# Design review of a nanobody against a Thiofilum LprI family protein

The target was a lysozyme inhibitor LprI family protein from Thiofilum.

Target sequence: MRILWGGLLWLTLSSYAGAANLNCTEIEKFSDDDSAIDLCLKQANDTLNRNYEQLQKRYKTSREKSTALLNMQIAWLALREAQCDLAGYNAQTKNSLMRTAQRCVVKMTLKRAHELREMP

Starting nanobody, numbered sequentially rather than by an antibody scheme: EVQLVESGGGVVQPGGSLRLSCAASGSTSGVLIMAWYRQAPGKQRELVALITGSGYILSADSVKGRFTISRVNAKDTVYLQMNSLRPEDTALYYCYMLKIAGGELKSYWGQGTLVTVSS

Predicted starting complex, target first:
């Protein structure tokens, strides 16, 4: 039995290609698009998680390095929370506070995920 | 100025479930992180799971897939759903809050609630 309807396969690939067109490093270009913000929040946090988990695996045999890694992560998460609260309070309007804070989270998290990937 | 009160601890058989609650009283503005820590006898206190004000969750490897931290929208109650409990989960479980108050980072701890997993 042959599966010959490449149209369905193409639609699946187009869905992936459509998601690949969203550049979350440019989240400011999508400032009023809640769906784009939500997608980018998920992508940024997932990337952060993956890169953090690789460091956990790398350091799992050293109690000192594992403790330092966790302390580093907690400190950075606290910084992100505080910095993006400030960004939200500086929003142009009260109604845009949440979106501004969320875009701050996206930008900080993508930058941090890259930094984690570069750690020895 | 902040008090954290845990509840929901108890004795449970292996494979069982418990739900811990932590209620915060006092000022909850400026909260950055809420978390659960645990300490077994003779061991160092360890992070179980944390949740940030924006909803990001970090969990210890030993509890991933079994424990879930969550928060009510008012930021004054945090939960720990513990499933598939094991004897090694036996510990005193502490609620923790990290917040900014008066320009300073401040940490608050609850009194702890005991979880015992035994057959």
């Amino acid at each position: 039995m042959r599966i010959l309807w490449g149209g369905l396969l193409w639609l699946t690939l187009s869905s992936y290609a459509g998601a690949a067109n969203l550049n979350c490093t440019e989240i400011e270009k999508f400032s009023d698009d809640d769906s784009a913000i939500d997608l980018c929040l998920k992508q940024a946090n997932d990337t952060l998680n993956r890169n953090y988990e690789q460091l956990q695996k790398r350091y799992k045999t050293s109690r000192e390095k594992s403790t330092a890694l966790l302390n580093m992560q907690i400190a950075w998460l606290a910084l992100r929370e505080a910095q993006c609260d400030l960004a939200g309070y500086n929003a142009q309007t009260k109604n845009s506070l949440m979106r501004t804070a969320q875009r701050c989270v996206v930008k900080m998290t993508l930058k941090r995920a890259h930094e984690l990937r570069e750690m020895p | 100025e902040v008090q954290l009160v845990e509840s929901g601890g108890g004795v449970v058989q292996p494979g069982g479930s418990l739900r811990l609650s932590c209620a915060a009283s006092g000022s909850t503005s400026g909260v950055l992180i809420m978390a659960w820590y645990r300490q077994a006898p003779g061991k160092q206190r360890e992070l179980v799971a944390l949740i940030t004000g924006s909803g990001y969750i970090l969990s210890a490897d030993s509890v991933k897939g079994r424990f879930t931290i969550s928060r009510v929208n008012a930021k004054d109650t945090v939960y720990l759903q513990m499933n598939s409990l094991r004897p090694e989960d036996t510990a005193l479980y502490y609620c923790y809050m990290l917040k900014i108050a008066g320009g300073e980072l401040k940490s608050y701890w609850g009194q702890g609630t005991l979880v015992t997993v035994s057959s």

All structures and binding outcomes described here were computed, not measured.

## Trial 1

Variant L32K/G53Y was predicted to enhance affinity. In the binder's CDR1, Leu32 had lain against the target's Ala78, Glu81 and Ala82; lysine stayed against Glu81 and formed a salt bridge with target Asp85. In CDR2, Tyr53 made a backbone hydrogen bond to Glu81, which glycine had only grazed. Positive charge plausibly suited this acidic patch, though neither replacement was tested alone. Both were carried forward.

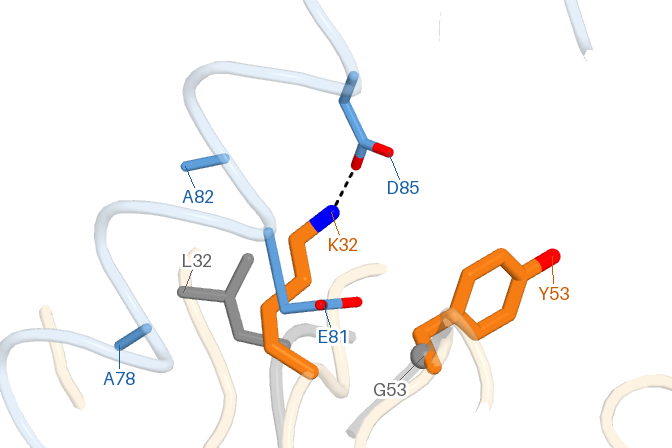
L32K and G53Y near target Glu81 and Asp85, with old side chains gray, new ones orange and target residues blue. Here and below, any dashes link polar atoms that lie close in one sampled model; the text counts only contacts that most of the models share.

## Trial 2

With L50F and S54T, predicted binding dropped sharply. Binder Leu50 had rested on target Leu77, and binder Ser54 had hydrogen-bonded to target Arg80 and Glu81. The variant could not be placed reliably, so crowding by the larger side chains was only a possible explanation.

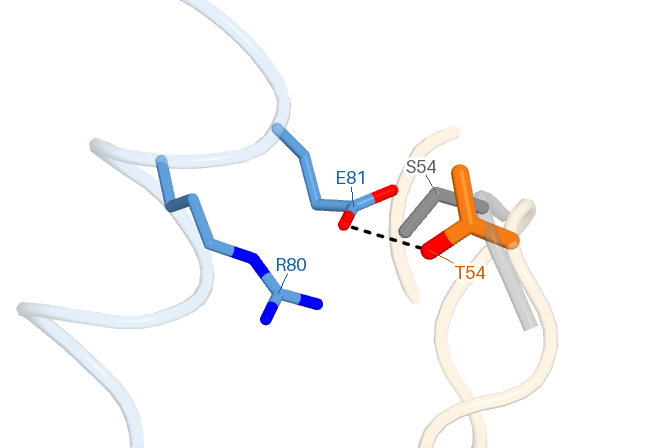
S54T beside target Arg80 and Glu81.

## Trial 3

The binder received Y56I and L58I; modelled affinity decreased greatly relative to the best design so far. Its Tyr56 had contacted target Asn45, Leu48, Asn49, Leu77 and Arg80, hydrogen-bonding to Asn49, while its Leu58 met target Tyr52. No dependable complex emerged. Isoleucine lacks tyrosine's broad ring and hydroxyl, which may have mattered on this partly polar surface.

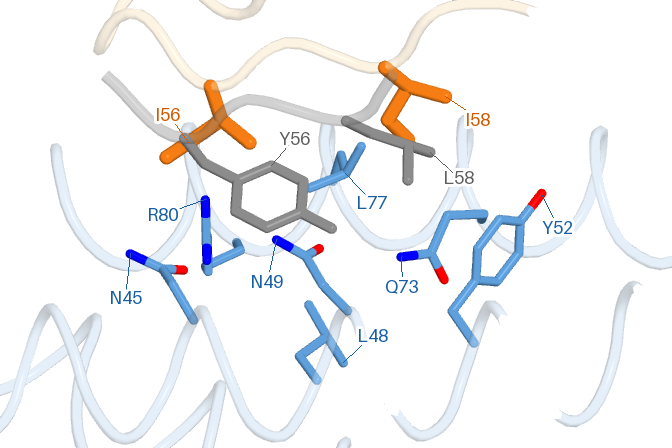
Y56I and L58I among target Asn49, Tyr52 and Leu77.

## Trial 4

Computed binding strength for G30R/I33M seemed higher than for the best design so far. Binder Gly30 had no steady partner, whereas arginine reached target Tyr89 with a hydrogen bond. Binder Met33 kept isoleucine's contacts with target Leu77 and Ala78 and exchanged Ile74 for Glu81; its flexibility perhaps suited this helix.

The nanobody also shifted, its Thr52 and Tyr56 gaining hydrogen bonds to target Arg80 and Gln73, respectively. Both replacements were kept.

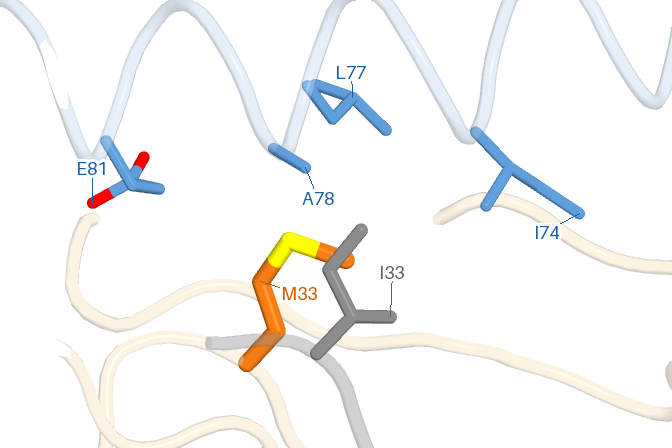
I33M beside target Ile74, Leu77, Ala78 and Glu81.

## Trial 5

The Y56W/I57T variant was predicted to bind far less strongly than the best design so far. Binder Tyr56 had sat among target Asn45, Leu48, Asn49 and Leu77, hydrogen-bonded to Gln73, while binder Ile57 merely brushed Asn49. The variant's placement was uncertain. Tryptophan may have been too bulky or unable to stand in for the hydroxyl.

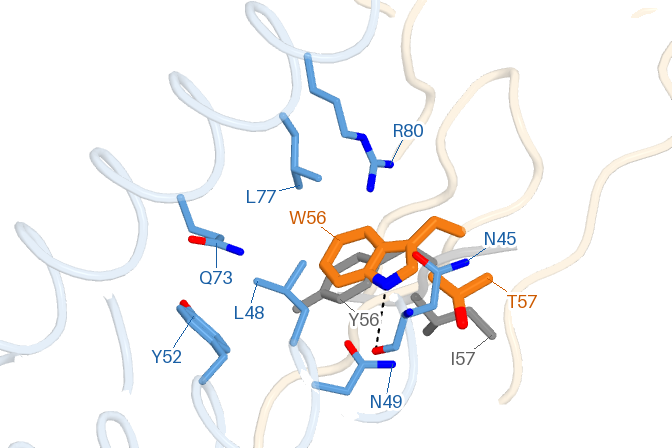
Y56W and I57T near target Asn49, Gln73 and Leu77.

## Trial 6

In the R30Y/Y56W variant, modelled recognition of the target was much poorer than in the best design so far. The replacements removed the binder residues that had hydrogen-bonded to target Tyr89 and Gln73, and no convincing arrangement resulted. A repeated loss with Y56W cast suspicion on tryptophan, without isolating it.

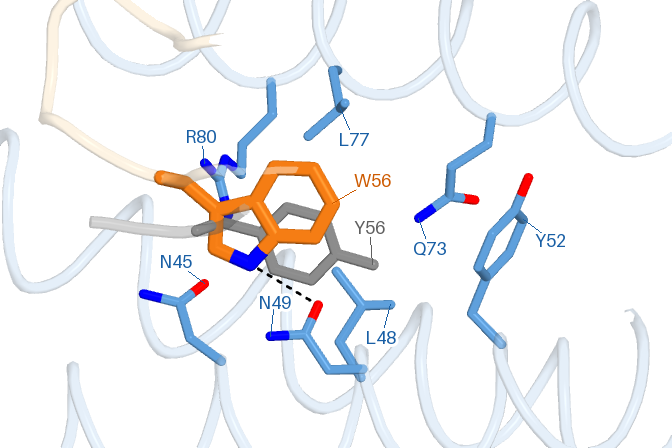
Y56W among target Asn45, Leu48, Gln73 and Leu77.

## Trial 7

Variant K32R/L105Y was predicted to lower affinity substantially. Binder Arg32 kept lysine's contact with target Glu81 and made a salt bridge to Asp85, which lysine lacked at this stage. In CDR3, Tyr105 only skimmed the target, as leucine had, and binder Ile100 lost contact with Asp85. These small differences did not explain so large a loss.

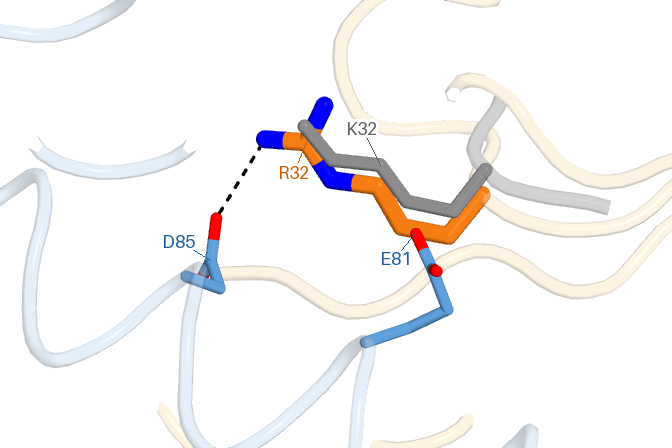
K32R beside target Glu81 and Asp85.

## Trial 8

Given Y56R and G102S, computed binding dropped steeply. Binder Tyr56 had packed between target helices, and Gly102 in CDR3 had made a backbone hydrogen bond to target Tyr89. No trustworthy pose was found. Arginine may have filled the ring's site poorly, or serine may have restricted the loop's shape.

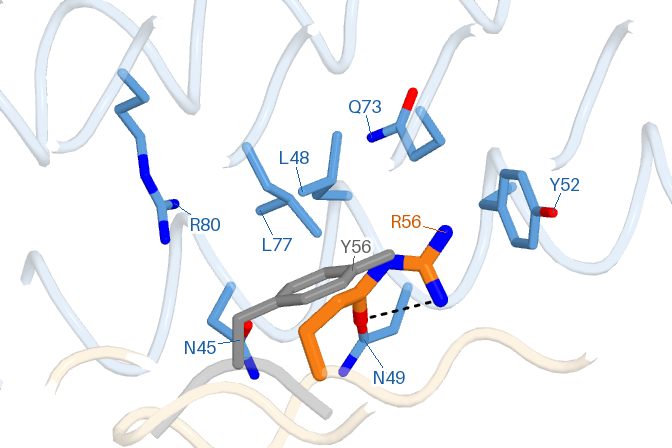
Y56R among target Leu48, Asn49, Leu77 and Arg80.

## Trial 9

S54L and L105I were placed on the binder; expected affinity fell far below that of the best design so far. Its Ser54 had touched target Leu41 and hydrogen-bonded to Asn45 and Arg80. Leucine instead lay against target Glu81 and Val105, with a backbone hydrogen bond to Glu81. Binder Ile105 found no steady partner, and binder Thr52 lost its bond to Arg80. The lost polar contacts probably outweighed the new packing.

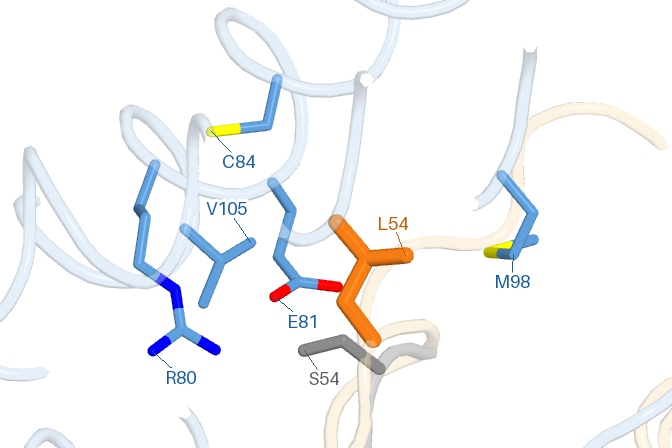
S54L near target Arg80, Glu81 and Val105, with the old binder laid onto the new pose.

## Trial 10

For S54H/L98F, predicted binding strength appeared higher than for the best design so far. Binder His54 gave up serine's side-chain hydrogen bonds but kept the backbone bond to target Asn45 and packed against Val105. A polar ring may have suited this mixed surface. In CDR3, Phe98, like leucine, hardly reached target Ala78.

Elsewhere, binder Met33 traded target Glu81 for Ile74, and binder Tyr56 regained its hydrogen bond to target Asn49. Both replacements were carried forward, their separate contributions unknown.

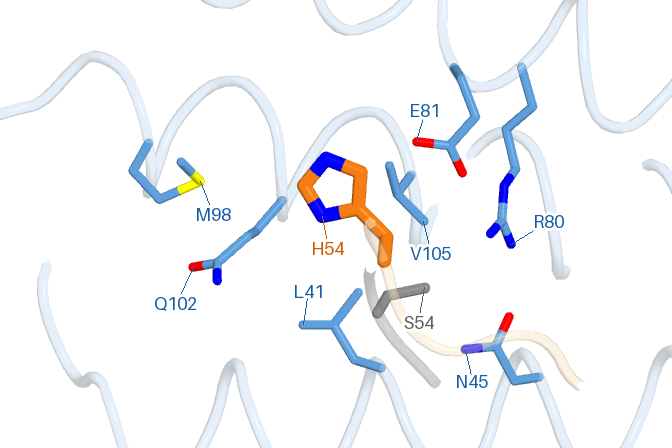
S54H among target Asn45, Arg80 and Val105.

## Trial 11

The R30N/Y53E variant was modelled as binding less strongly than the best design so far. Binder Arg30 had by now formed a salt bridge with target Asp85, which asparagine reduced to a hydrogen bond. Binder Tyr53 had leaned on target Met98, whereas glutamate put negative charge near target Glu81. Both changes plausibly worsened the match to the acidic patch.

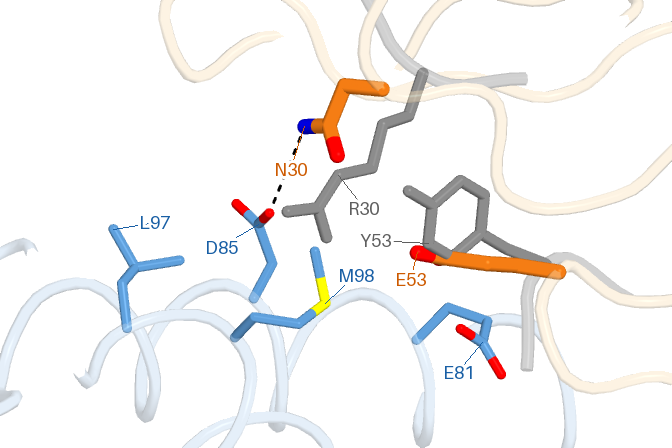
R30N and Y53E near target Glu81, Asp85 and Met98.

## Trial 12

With T52H and Y53N, predicted recognition was far poorer than in the best design so far. Binder Thr52 had touched target Leu77 and hydrogen-bonded to Arg80, while the neighbouring tyrosine met target Met98. No reliable complex was obtained. Histidine might have crowded threonine's site, and asparagine offered less packing surface than tyrosine.

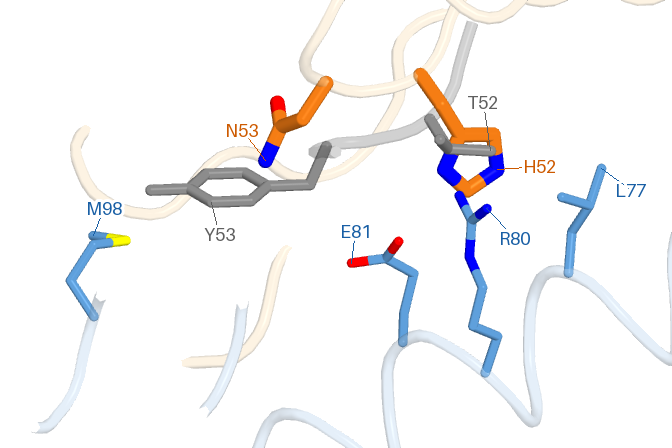
T52H and Y53N near target Leu77, Arg80 and Met98.

## Trial 13

Variant M33I/H54S, restoring two starting residues, was computed to be strongly affinity-lowering. Binder Ile33 kept target Ile74 and Ala78 but lost Leu77. Binder Ser54 hydrogen-bonded to target Arg80 and Glu81 in place of histidine's contacts with Asn45 and Val105. The binder's Arg30 salt bridge and Tyr53 packing also disappeared, suggesting that these positions helped seat both loops.

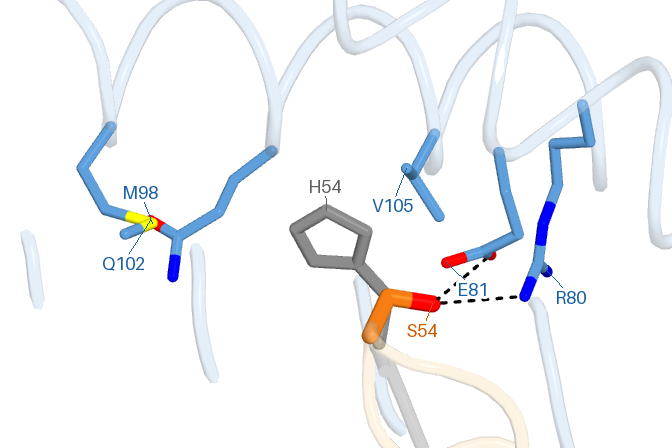
H54S beside target Arg80, Glu81 and Val105.

## Trial 14

Given T52I and Y56S, the nanobody's modelled binding fell markedly. Isoleucine removed the hydroxyl from its Thr52, which had bonded to target Arg80. Serine removed the ring that had spanned target Asn45, Leu48, Asn49 and Leu77. Either loss could have been responsible, and there was no credible pose to inspect.

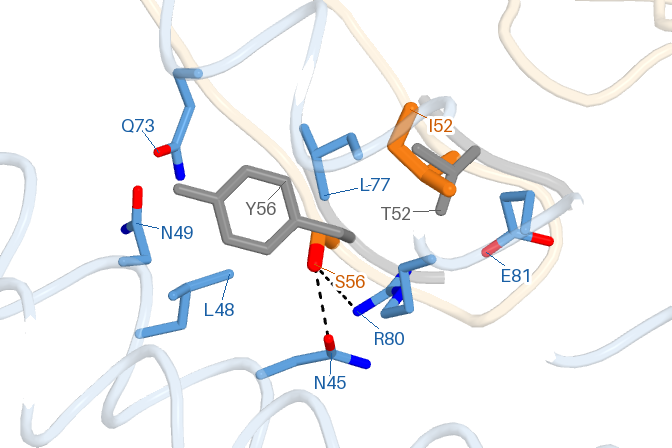
Y56S and T52I among target Asn49, Gln73, Leu77 and Arg80.

## Trial 15

The binder took M33V and H54N; predicted affinity decreased greatly against the best design so far. Its Val33 held none of methionine's contacts with target Ile74, Leu77 and Ala78. Its Asn54 lost the backbone bond to target Asn45 and only grazed Glu81 and Val105. Both side chains may have been too small to preserve the fit.

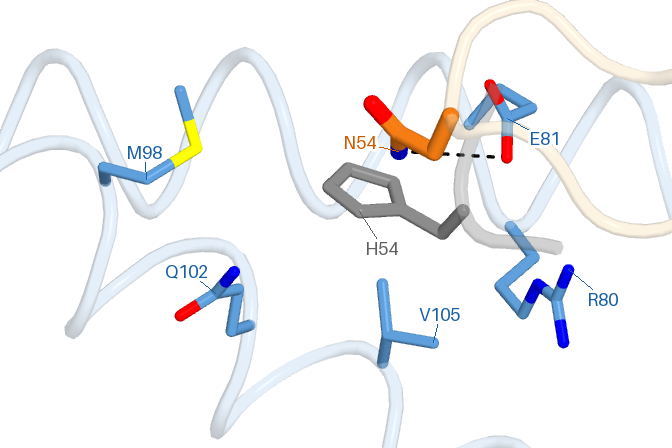
H54N near target Glu81 and Val105.

## Trial 16

Expected binding strength for L50W/H54L seemed far lower than for the best design so far. Binder Leu50 had lightly touched target Ile74 and Leu77, while binder His54 engaged target Asn45 and Val105. The variant had no well-defined placement. As in trials 2 and 9, an aromatic at position 50 or leucine at 54 accompanied a loss, possibly through poor fit.

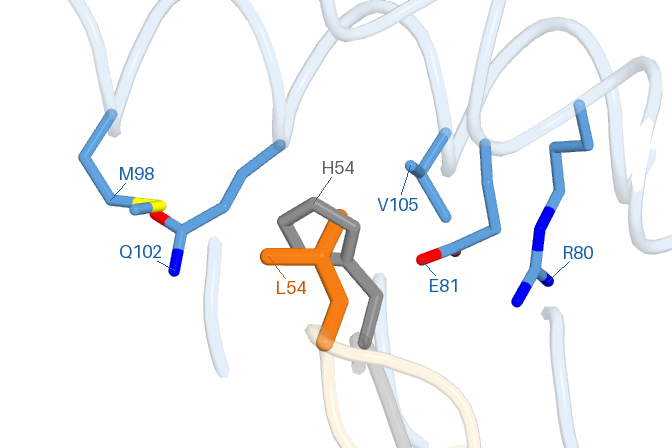
H54L near target Arg80, Glu81 and Val105.

## Trial 17

The M33I/Y53R variant was expected to bind less strongly than the best design so far. Binder Ile33 retained only glancing contact with target Leu77 and Ala78. Binder Arg53 exchanged tyrosine's packing against target Met98 for a salt bridge with Asp85, and framework Lys64 lost its hydrogen bond to target Gln56. The added charge apparently did not make up for these losses.

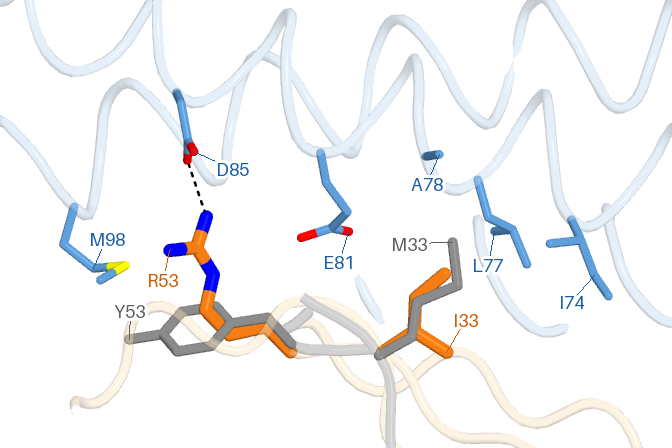
M33I and Y53R near target Leu77, Ala78, Asp85 and Met98.

## The final design

The best design overall came from trial 10 and carried G30R, L32K, I33M, G53Y, S54H and L98F. It was predicted to bind far better than the starting nanobody, with a confidently modelled interface.

Final sequence: EVQLVESGGGVVQPGGSLRLSCAASGSTSRVKMMAWYRQAPGKQRELVALITYHGYILSADSVKGRFTISRVNAKDTVYLQMNSLRPEDTALYYCYMFKIAGGELKSYWGQGTLVTVSS

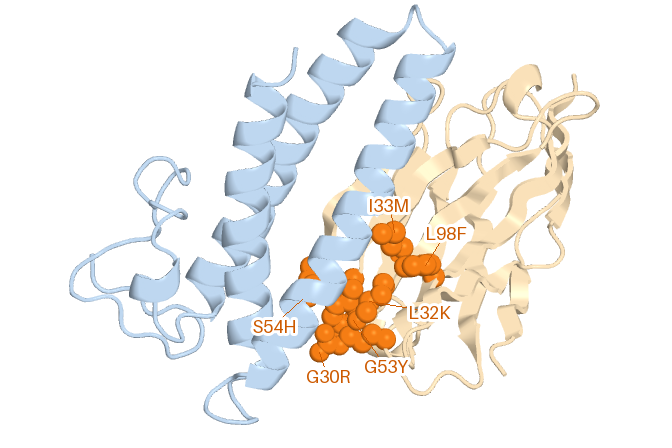
The whole final complex, with the target pale blue, the binder pale orange and side chains that differ from the start as orange spheres.

## What this target wants from a binder

The predictions favored an interface carried by CDR1 and CDR2, although replacements always came in pairs, so individual preferences remained inferences. In CDR1, positively charged Arg30 and Lys32 faced the target's acidic patch at Glu81 and Asp85, while long, flexible, hydrophobic Met33 covered target Ile74, Leu77 and Ala78.

In CDR2, they favored small, polar Thr52 by target Arg80, aromatic Tyr53 on target Met98, and the polar ring of His54 by target Asn45 and Val105. Binder Tyr56 combined ring packing with hydrogen bonds to target Asn49 and Gln73, and every variant replacing it fared far worse. The binder's hydrophobic Leu58 against target Tyr52, and its Lys64 paired with target Glu53, completed the site, though Lys64 was never varied.

The predictions argued against replacing binder Tyr56, enlarging positions 50 or 52, shortening 33, putting negative charge at 53, or exchanging His54 for serine, asparagine or leucine. Another salt bridge to target Asp85 was no guarantee of better predicted binding.